# Substitutions in a nanobody against a cyanobacterial DUF2442 protein

A binder that covers an acidic surface must compensate for the water it strips from the carboxylates, while also fitting the uncharged ground around them. This site on a DUF2442 domain-containing protein from Cyanophyceae posed that problem: an acidic strand lay between a glycine-rich loop and a helical region bearing both charged and hydrophobic side chains.

Target sequence: MNTLAIQTDIRVKNVLIHEDAFSVELMDGRTLTTPLAWFPRLLKANPEQLQKWEICGGGYGIHWEEIDEDISTEGLLRGAAAPQNQRQSLV

Starting nanobody: DVQLQASGGGSVQAGGSLRLSCVASQNISIFPLLGWYRQVPGSQRERVALIIRDRIEYAGSVEGRFTISRDNAKNSIYLQMNNLKPEDSAVYYCRASRSRSYWGQGTQVTVSS

A model of the two together, with the target as the first chain:
Amino acid sequence: MNTLAIQTDIRVKNVLIHEDAFSVELMDGRTLTTPLAWFPRLLKANPEQLQKWEICGGGYGIHWEEIDEDISTEGLLRGAAAPQNQRQSLV
Amino acid sequence: DVQLQASGGGSVQAGGSLRLSCVASQNISIFPLLGWYRQVPGSQRERVALIIRDRIEYAGSVEGRFTISRDNAKNSIYLQMNNLKPEDSAVYYCRASRSRSYWGQGTQVTVSS
Repeated sequence: MNTLAIQTDIRVKNVLIHEDAFSVELMDGRTLTTPLAWFPRLLKANPEQLQKWEICGGGYGIHWEEIDEDISTEGLLRGAAAPQNQRQSLV
Repeated sequence: DVQLQASGGGSVQAGGSLRLSCVASQNISIFPLLGWYRQVPGSQRERVALIIRDRIEYAGSVEGRFTISRDNAKNSIYLQMNNLKPEDSAVYYCRASRSRSYWGQGTQVTVSS
């Protein structure tokens, strides 16, 4: 393997919590920003609970113990490519 | 949509074994997250075991005793539970998740001392 810049790496590097969304930084340099409203348990949680995320699944998952939520990076990427009607629902 | 049917629960003496099965209505290979959770009435549901892509996570309380596995050809997720303890008694729920989560109906496990 001559270079890692050619390969994707969807493991979590960091999670940033915003007022109405969260951003997942991936090890390959991409960032996925997703509305909290896509995950009702995250939307209803208070900011302190949202900050207590943990990386799991060897980097491919995010766990919130106090909220009882687990999210995969592959699931987020597939949601970002969602059909037109799903995007209309979120607006 | 996907439907999950959990089975294999029952009553067993402490130290015994059970194998839980969860059969999906469609190919489980499309789900990056598969798992088993458990809940005792009045308590928060807790994670037991997850498969996320090629990685497996266990709750510390079950590590070394429980094994999660999958069989894509049978659209099934399994939880082998060995050396069961009374504190393992709960309703066990299977989960499959991609952009949204699907849950089985639960199967009761009761371990008597």

Residues are numbered sequentially along each chain, not by an antibody scheme. All structures and binding changes were computational predictions, not measurements. Each variant was built on the running best, initially the starting nanobody.

1. P32F scored far below the starting design. Pro32, in the binder's CDR1, had rested against target Ser72 and Glu74, and with phenylalanine the complex could not be modelled reliably. The larger ring may not have fitted there.

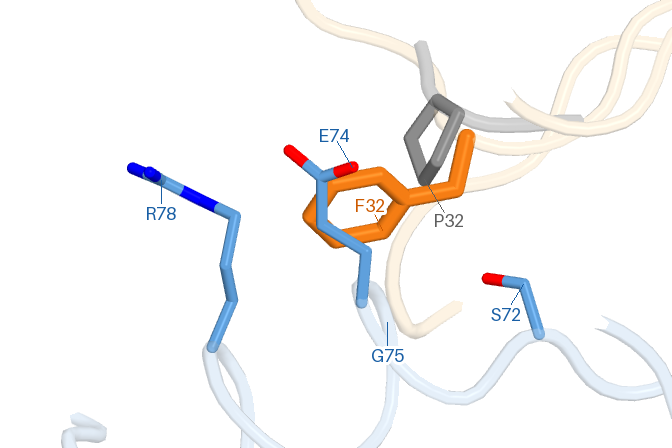
P32F laid onto the earlier pose, with the old side chain gray, the new one orange, and target Ser72, Glu74, Gly75 and Arg78 blue. Throughout, dashed lines are the polar contacts of just the one model drawn; a bond that most other predictions lack is treated as absent in the text.

2. E57N scored below the running best. Glu57 in CDR2 had touched target Cys56 and hydrogen-bonded to the backbone of target Gly57. The variant's placement was uncertain, but a neutral amide may be a poorer partner for that backbone than a carboxylate.

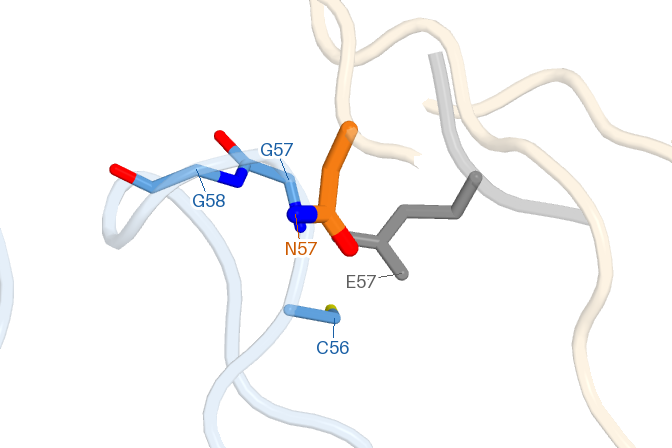
E57N beside target Cys56, Gly57 and Gly58.

3. L50I also came in below the running best. Leu50 in CDR2 had lain against target Asp70, and its isomer gave no dependable pose. Moving the branch nearer the backbone preserves size and hydrophobicity, so shape probably mattered.

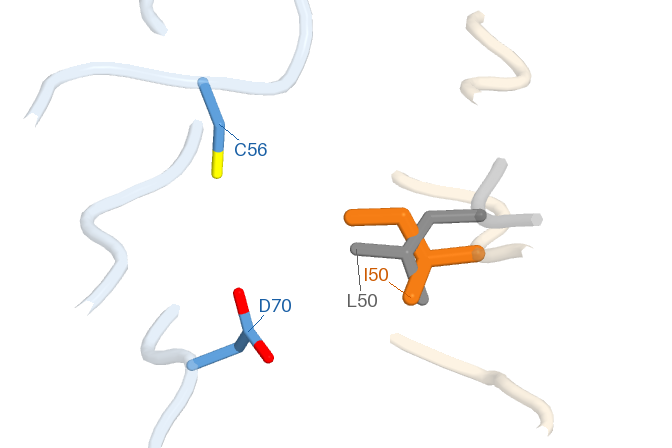
L50I beside target Cys56 and Asp70.

4. R53S+E57L fell far below the running best. Binder Arg53 had leaned on target Tyr60, while Glu57 bonded to the target's glycine-rich loop. No clear binding mode emerged. Serine offers little packing surface and a leucine side chain cannot hydrogen-bond, so either could have been responsible.

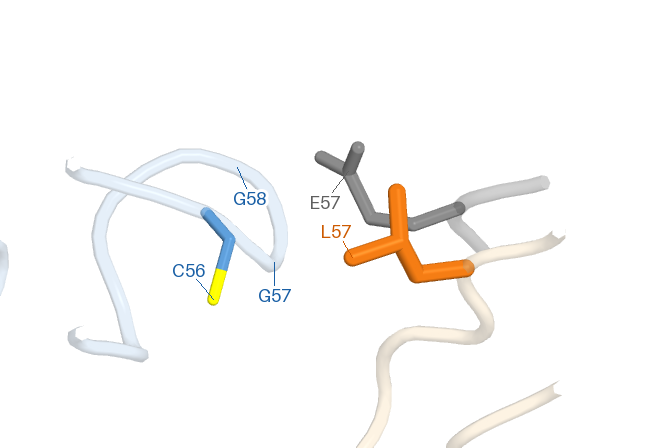
E57L beside target Cys56, Gly57 and Gly58.

5. P32L+R98A+S99L scored far below the running best. In CDR3, Arg98 had sat against the like-charged target Arg78, and Ser99 had grazed target Gly75 and Gly79. The variant could not be placed with confidence. Losing Pro32 beside target Ser72 and Glu74 was a plausible cause, given variant 1.

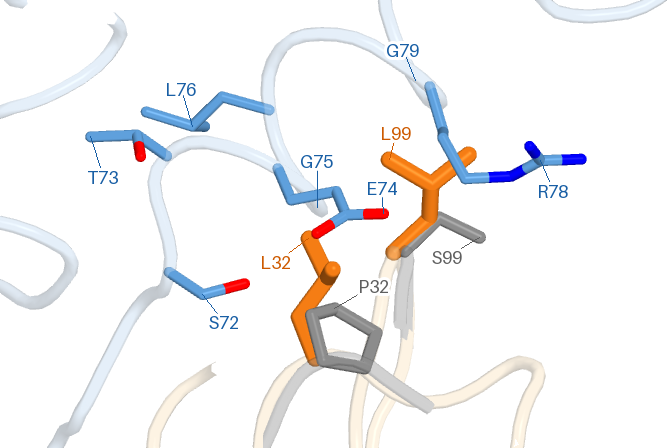
S99L and P32L laid onto the earlier pose, near target Ser72, Glu74, Gly75 and Gly79.

6. R55H scored above the starting design and became the running best. Like the arginine before it, His55 in CDR2 lay against target Gly57, Gly58 and Tyr60. A compact ring might suit this exposed loop, but the unchanged contacts did not explain the gain.

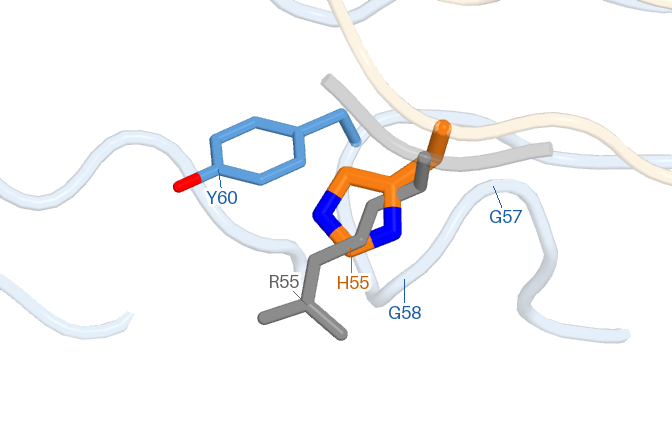
R55H beside target Gly57, Gly58 and Tyr60.

7. R98Y+S99Q scored about level with the running best and was not kept. Binder Tyr98 still met target Arg78, now without charge repulsion, and also reached Ala82 and Pro83. Binder Gln99 settled against target Trp38, Phe39 and Gly79, where serine had made only glancing contact. Broader contact alone did not improve predicted binding.

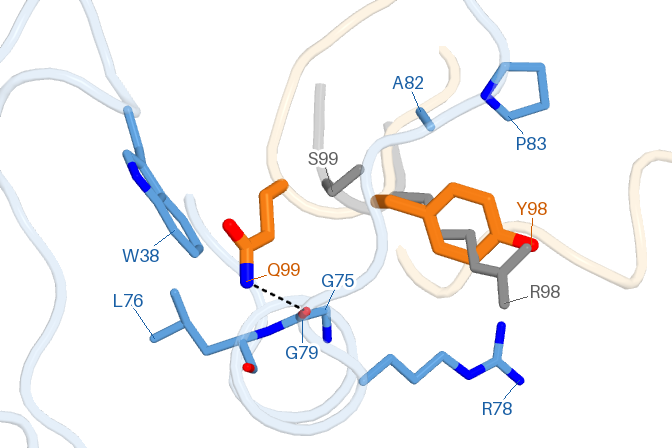
R98Y+S99Q near target Trp38, Arg78, Gly79, Ala82 and Pro83.

8. E57M+R95H landed far below the running best. Arg95 in CDR3 had formed salt bridges with target Glu69 and Asp70 and bonded to the Asp70 backbone. No reliable pose remained. Histidine, shorter and mostly neutral, probably could not replace it, and methionine also gave up the bond to target Gly57.

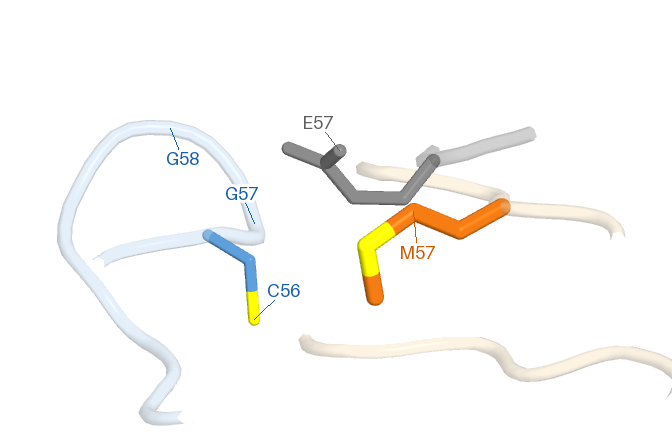
E57M beside target Cys56, Gly57 and Gly58.

9. L33D+L50W likewise scored far below the running best. Both binder leucines had covered target Asp70, with Leu33 also touching target Ile71 and Ser72. The new arrangement was unresolved. Aspartate may have been repelled by the acidic strand, or tryptophan may have crowded it.

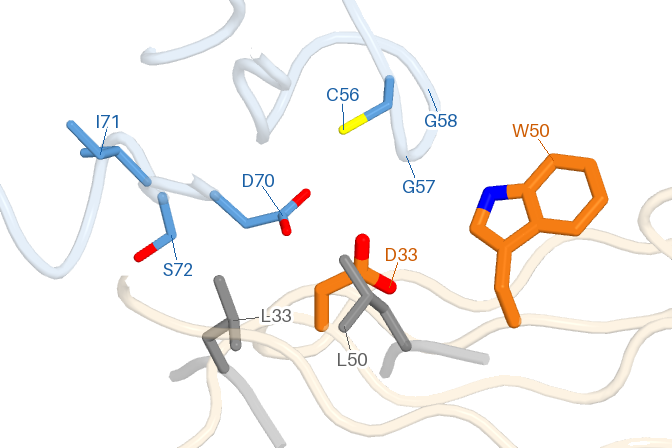
L33D+L50W near target Cys56, Asp70, Ile71 and Ser72.

10. With L33V+R53Q+R95F, the design dropped far below the running best. Binder Leu33 and Arg95 had held the target's acidic strand, and Arg53 had met target Tyr60. No trustworthy complex was predicted. Phenylalanine cannot form salt bridges, a likely cost, though its effect could not be separated from the others.

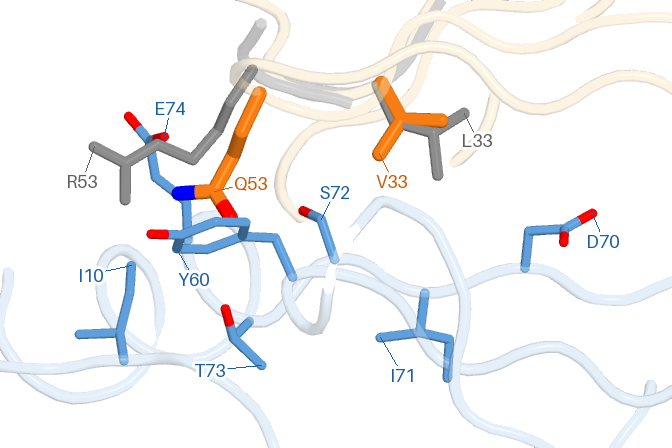
R53Q and L33V laid onto the earlier pose, near target Tyr60, Asp70, Ile71 and Ser72.

11. R98D+S99F scored far above the running best, and both substitutions were carried forward alongside R55H. Binder Asp98 touched target Arg78 with an opposite charge, though without a salt bridge, and Phe99 lay over target Gly75 and Gly79. The backbones of binder Ile30 and Arg47 gained hydrogen bonds to target Arg78 and Asp68, respectively. Meanwhile, Arg95 lost its salt bridge to target Asp70, and some packing against target Ile71 and Asp68 disappeared. Better charge matching and hydrophobic cover may both have helped, although removing the repulsion had brought no net gain in variant 7.

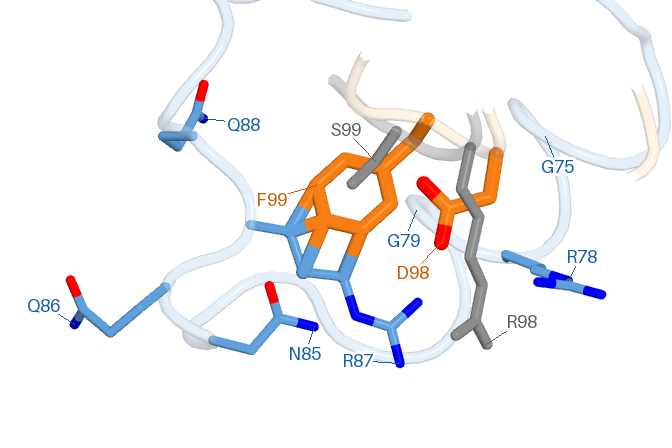
R98D+S99F near target Gly75, Arg78 and Gly79.

12. D98E scored on a par with the running best, so aspartate stayed. Either acid touched target Arg78, suggesting some tolerance for length. At target Asp68, binder Arg45 gained packing and a salt bridge while Arg47 lost its backbone hydrogen bond, perhaps an even trade.

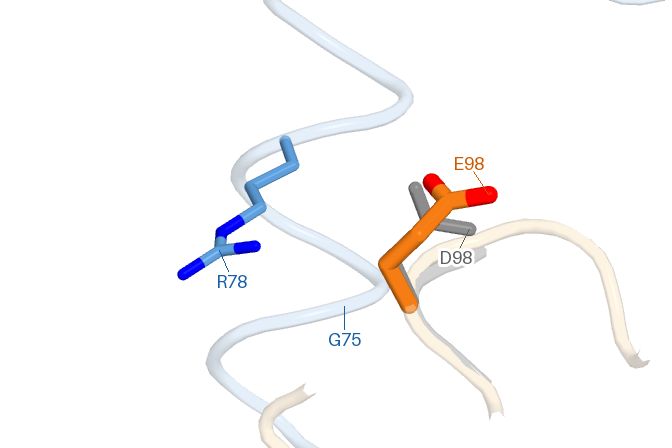
D98E beside target Gly75 and Arg78.

13. P32N+R95K+F99D finished far below the running best. Binder Asn32 gained hydrogen bonds to target Ser72 and the Gly75 backbone, and Lys95 kept arginine's links to target Glu69 and Asp70. However, Asp99 retained only target Gly79, and binder Arg47 lost its backbone bond to target Asp68. Placing a charge near hydrophobic surface, or giving up proline's rigidity, may have outweighed the new bonds.

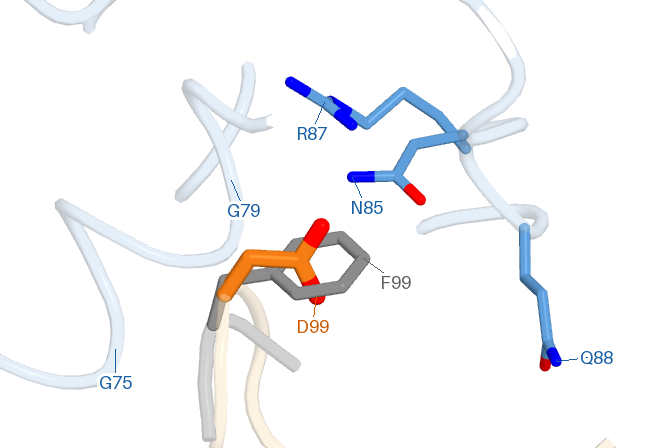
F99D near target Gly75, Gly79 and Arg87.

14. E57D+S97A+F99L scored above the running best and replaced it. Binder Leu99 reached target Trp38, Phe39 and Leu76 as well as Gly79, whereas phenylalanine had rested only on glycines. Asp57 preserved the bond to the target Gly57 backbone, and Ala97, like serine, made no lasting contact. Binder Leu33 regained target Ile71, and Arg45 regained its packing and salt bridge with target Asp68. Leucine's hydrophobic fit was a plausible explanation, but it was not isolated and had not rescued variant 5.

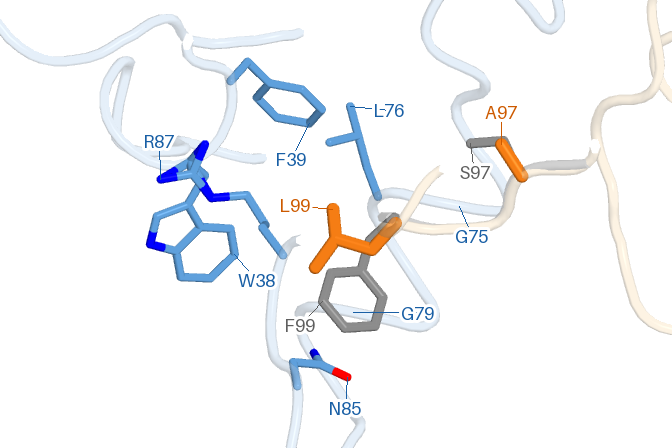
F99L and S97A, with target Trp38, Phe39, Leu76 and Gly79.

15. F31I+R53I+D98G scored below the running best. Binder Arg53 had by now formed a salt bridge with target Glu74, which isoleucine lost while still touching target Tyr60. Binder positions 31 and 98 had little or no target contact before or after. The lost charge pair may explain the decline, though glycine could also have loosened CDR3.

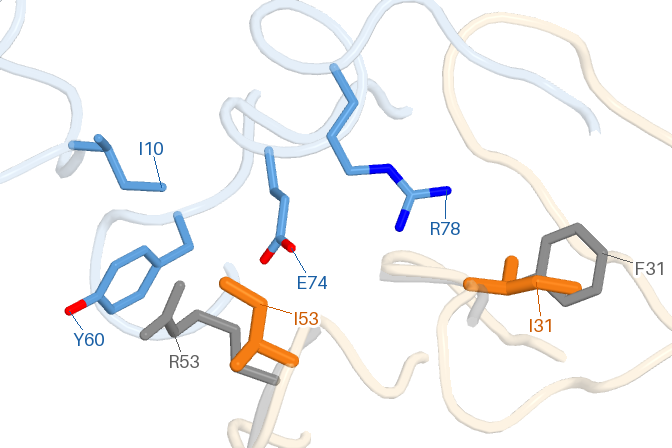
R53I and F31I, with target Tyr60, Glu74 and Arg78.

16. L33Y+D57T+R100Y came out far below the running best. Binder Leu33 had fitted against target Asp70, Ile71 and Ser72, Asp57 had bonded to target Gly57, and Arg100 had only brushed target Arg87 and Gln88. The variant had no convincing pose. Crowding by Tyr33 and loss of the carboxylate were both possible causes.

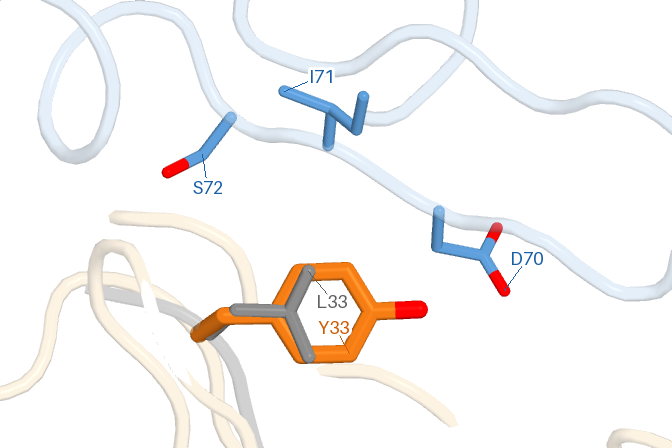
L33Y beside target Asp70, Ile71 and Ser72.

Variant 14 was the best overall. It carried R55H+E57D+S97A+R98D+S99L, scored far above the starting nanobody, and had a confidently predicted interface.

Final sequence: DVQLQASGGGSVQAGGSLRLSCVASQNISIFPLLGWYRQVPGSQRERVALIIRDHIDYAGSVEGRFTISRDNAKNSIYLQMNNLKPEDSAVYYCRAADLRSYWGQGTQVTVSS

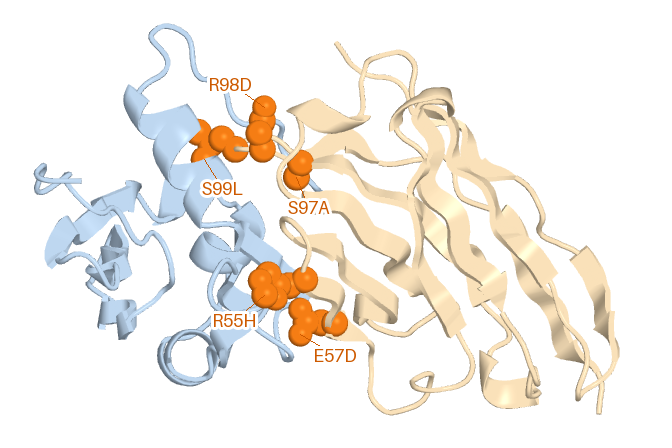
The final complex, with the target pale blue, the binder pale orange and the substituted side chains as orange spheres.

The predictions favored a binder that met the target's acidic strand with positive charge: Arg45 at target Asp68, Arg95 at Glu69 and Arg47 at Asp70. Binder Tyr37 and Gln44 added hydrogen bonds, although these framework residues, like Arg45 and Arg47, were never varied. Around this core, the preferred binder residues were Pro32, Leu33 and Leu50, with single substitutions supporting the proline and Leu50.

At the target's glycine-rich loop, the predictions favored histidine at binder position 55, a carboxylate at 57, and Arg53 spanning target Tyr60 and Glu74. On the helical side, they favored an acid at binder position 98, near target Arg78, together with a hydrophobic residue at 99, where leucine reached target Trp38, Phe39 and Leu76.

They disfavored bulk at binder position 32, reshaping of Leu50 and a neutral side chain at 57. On the weaker evidence of combined substitutions, they also argued against replacing Leu33, Arg53 or Arg95, or putting an acid at 99.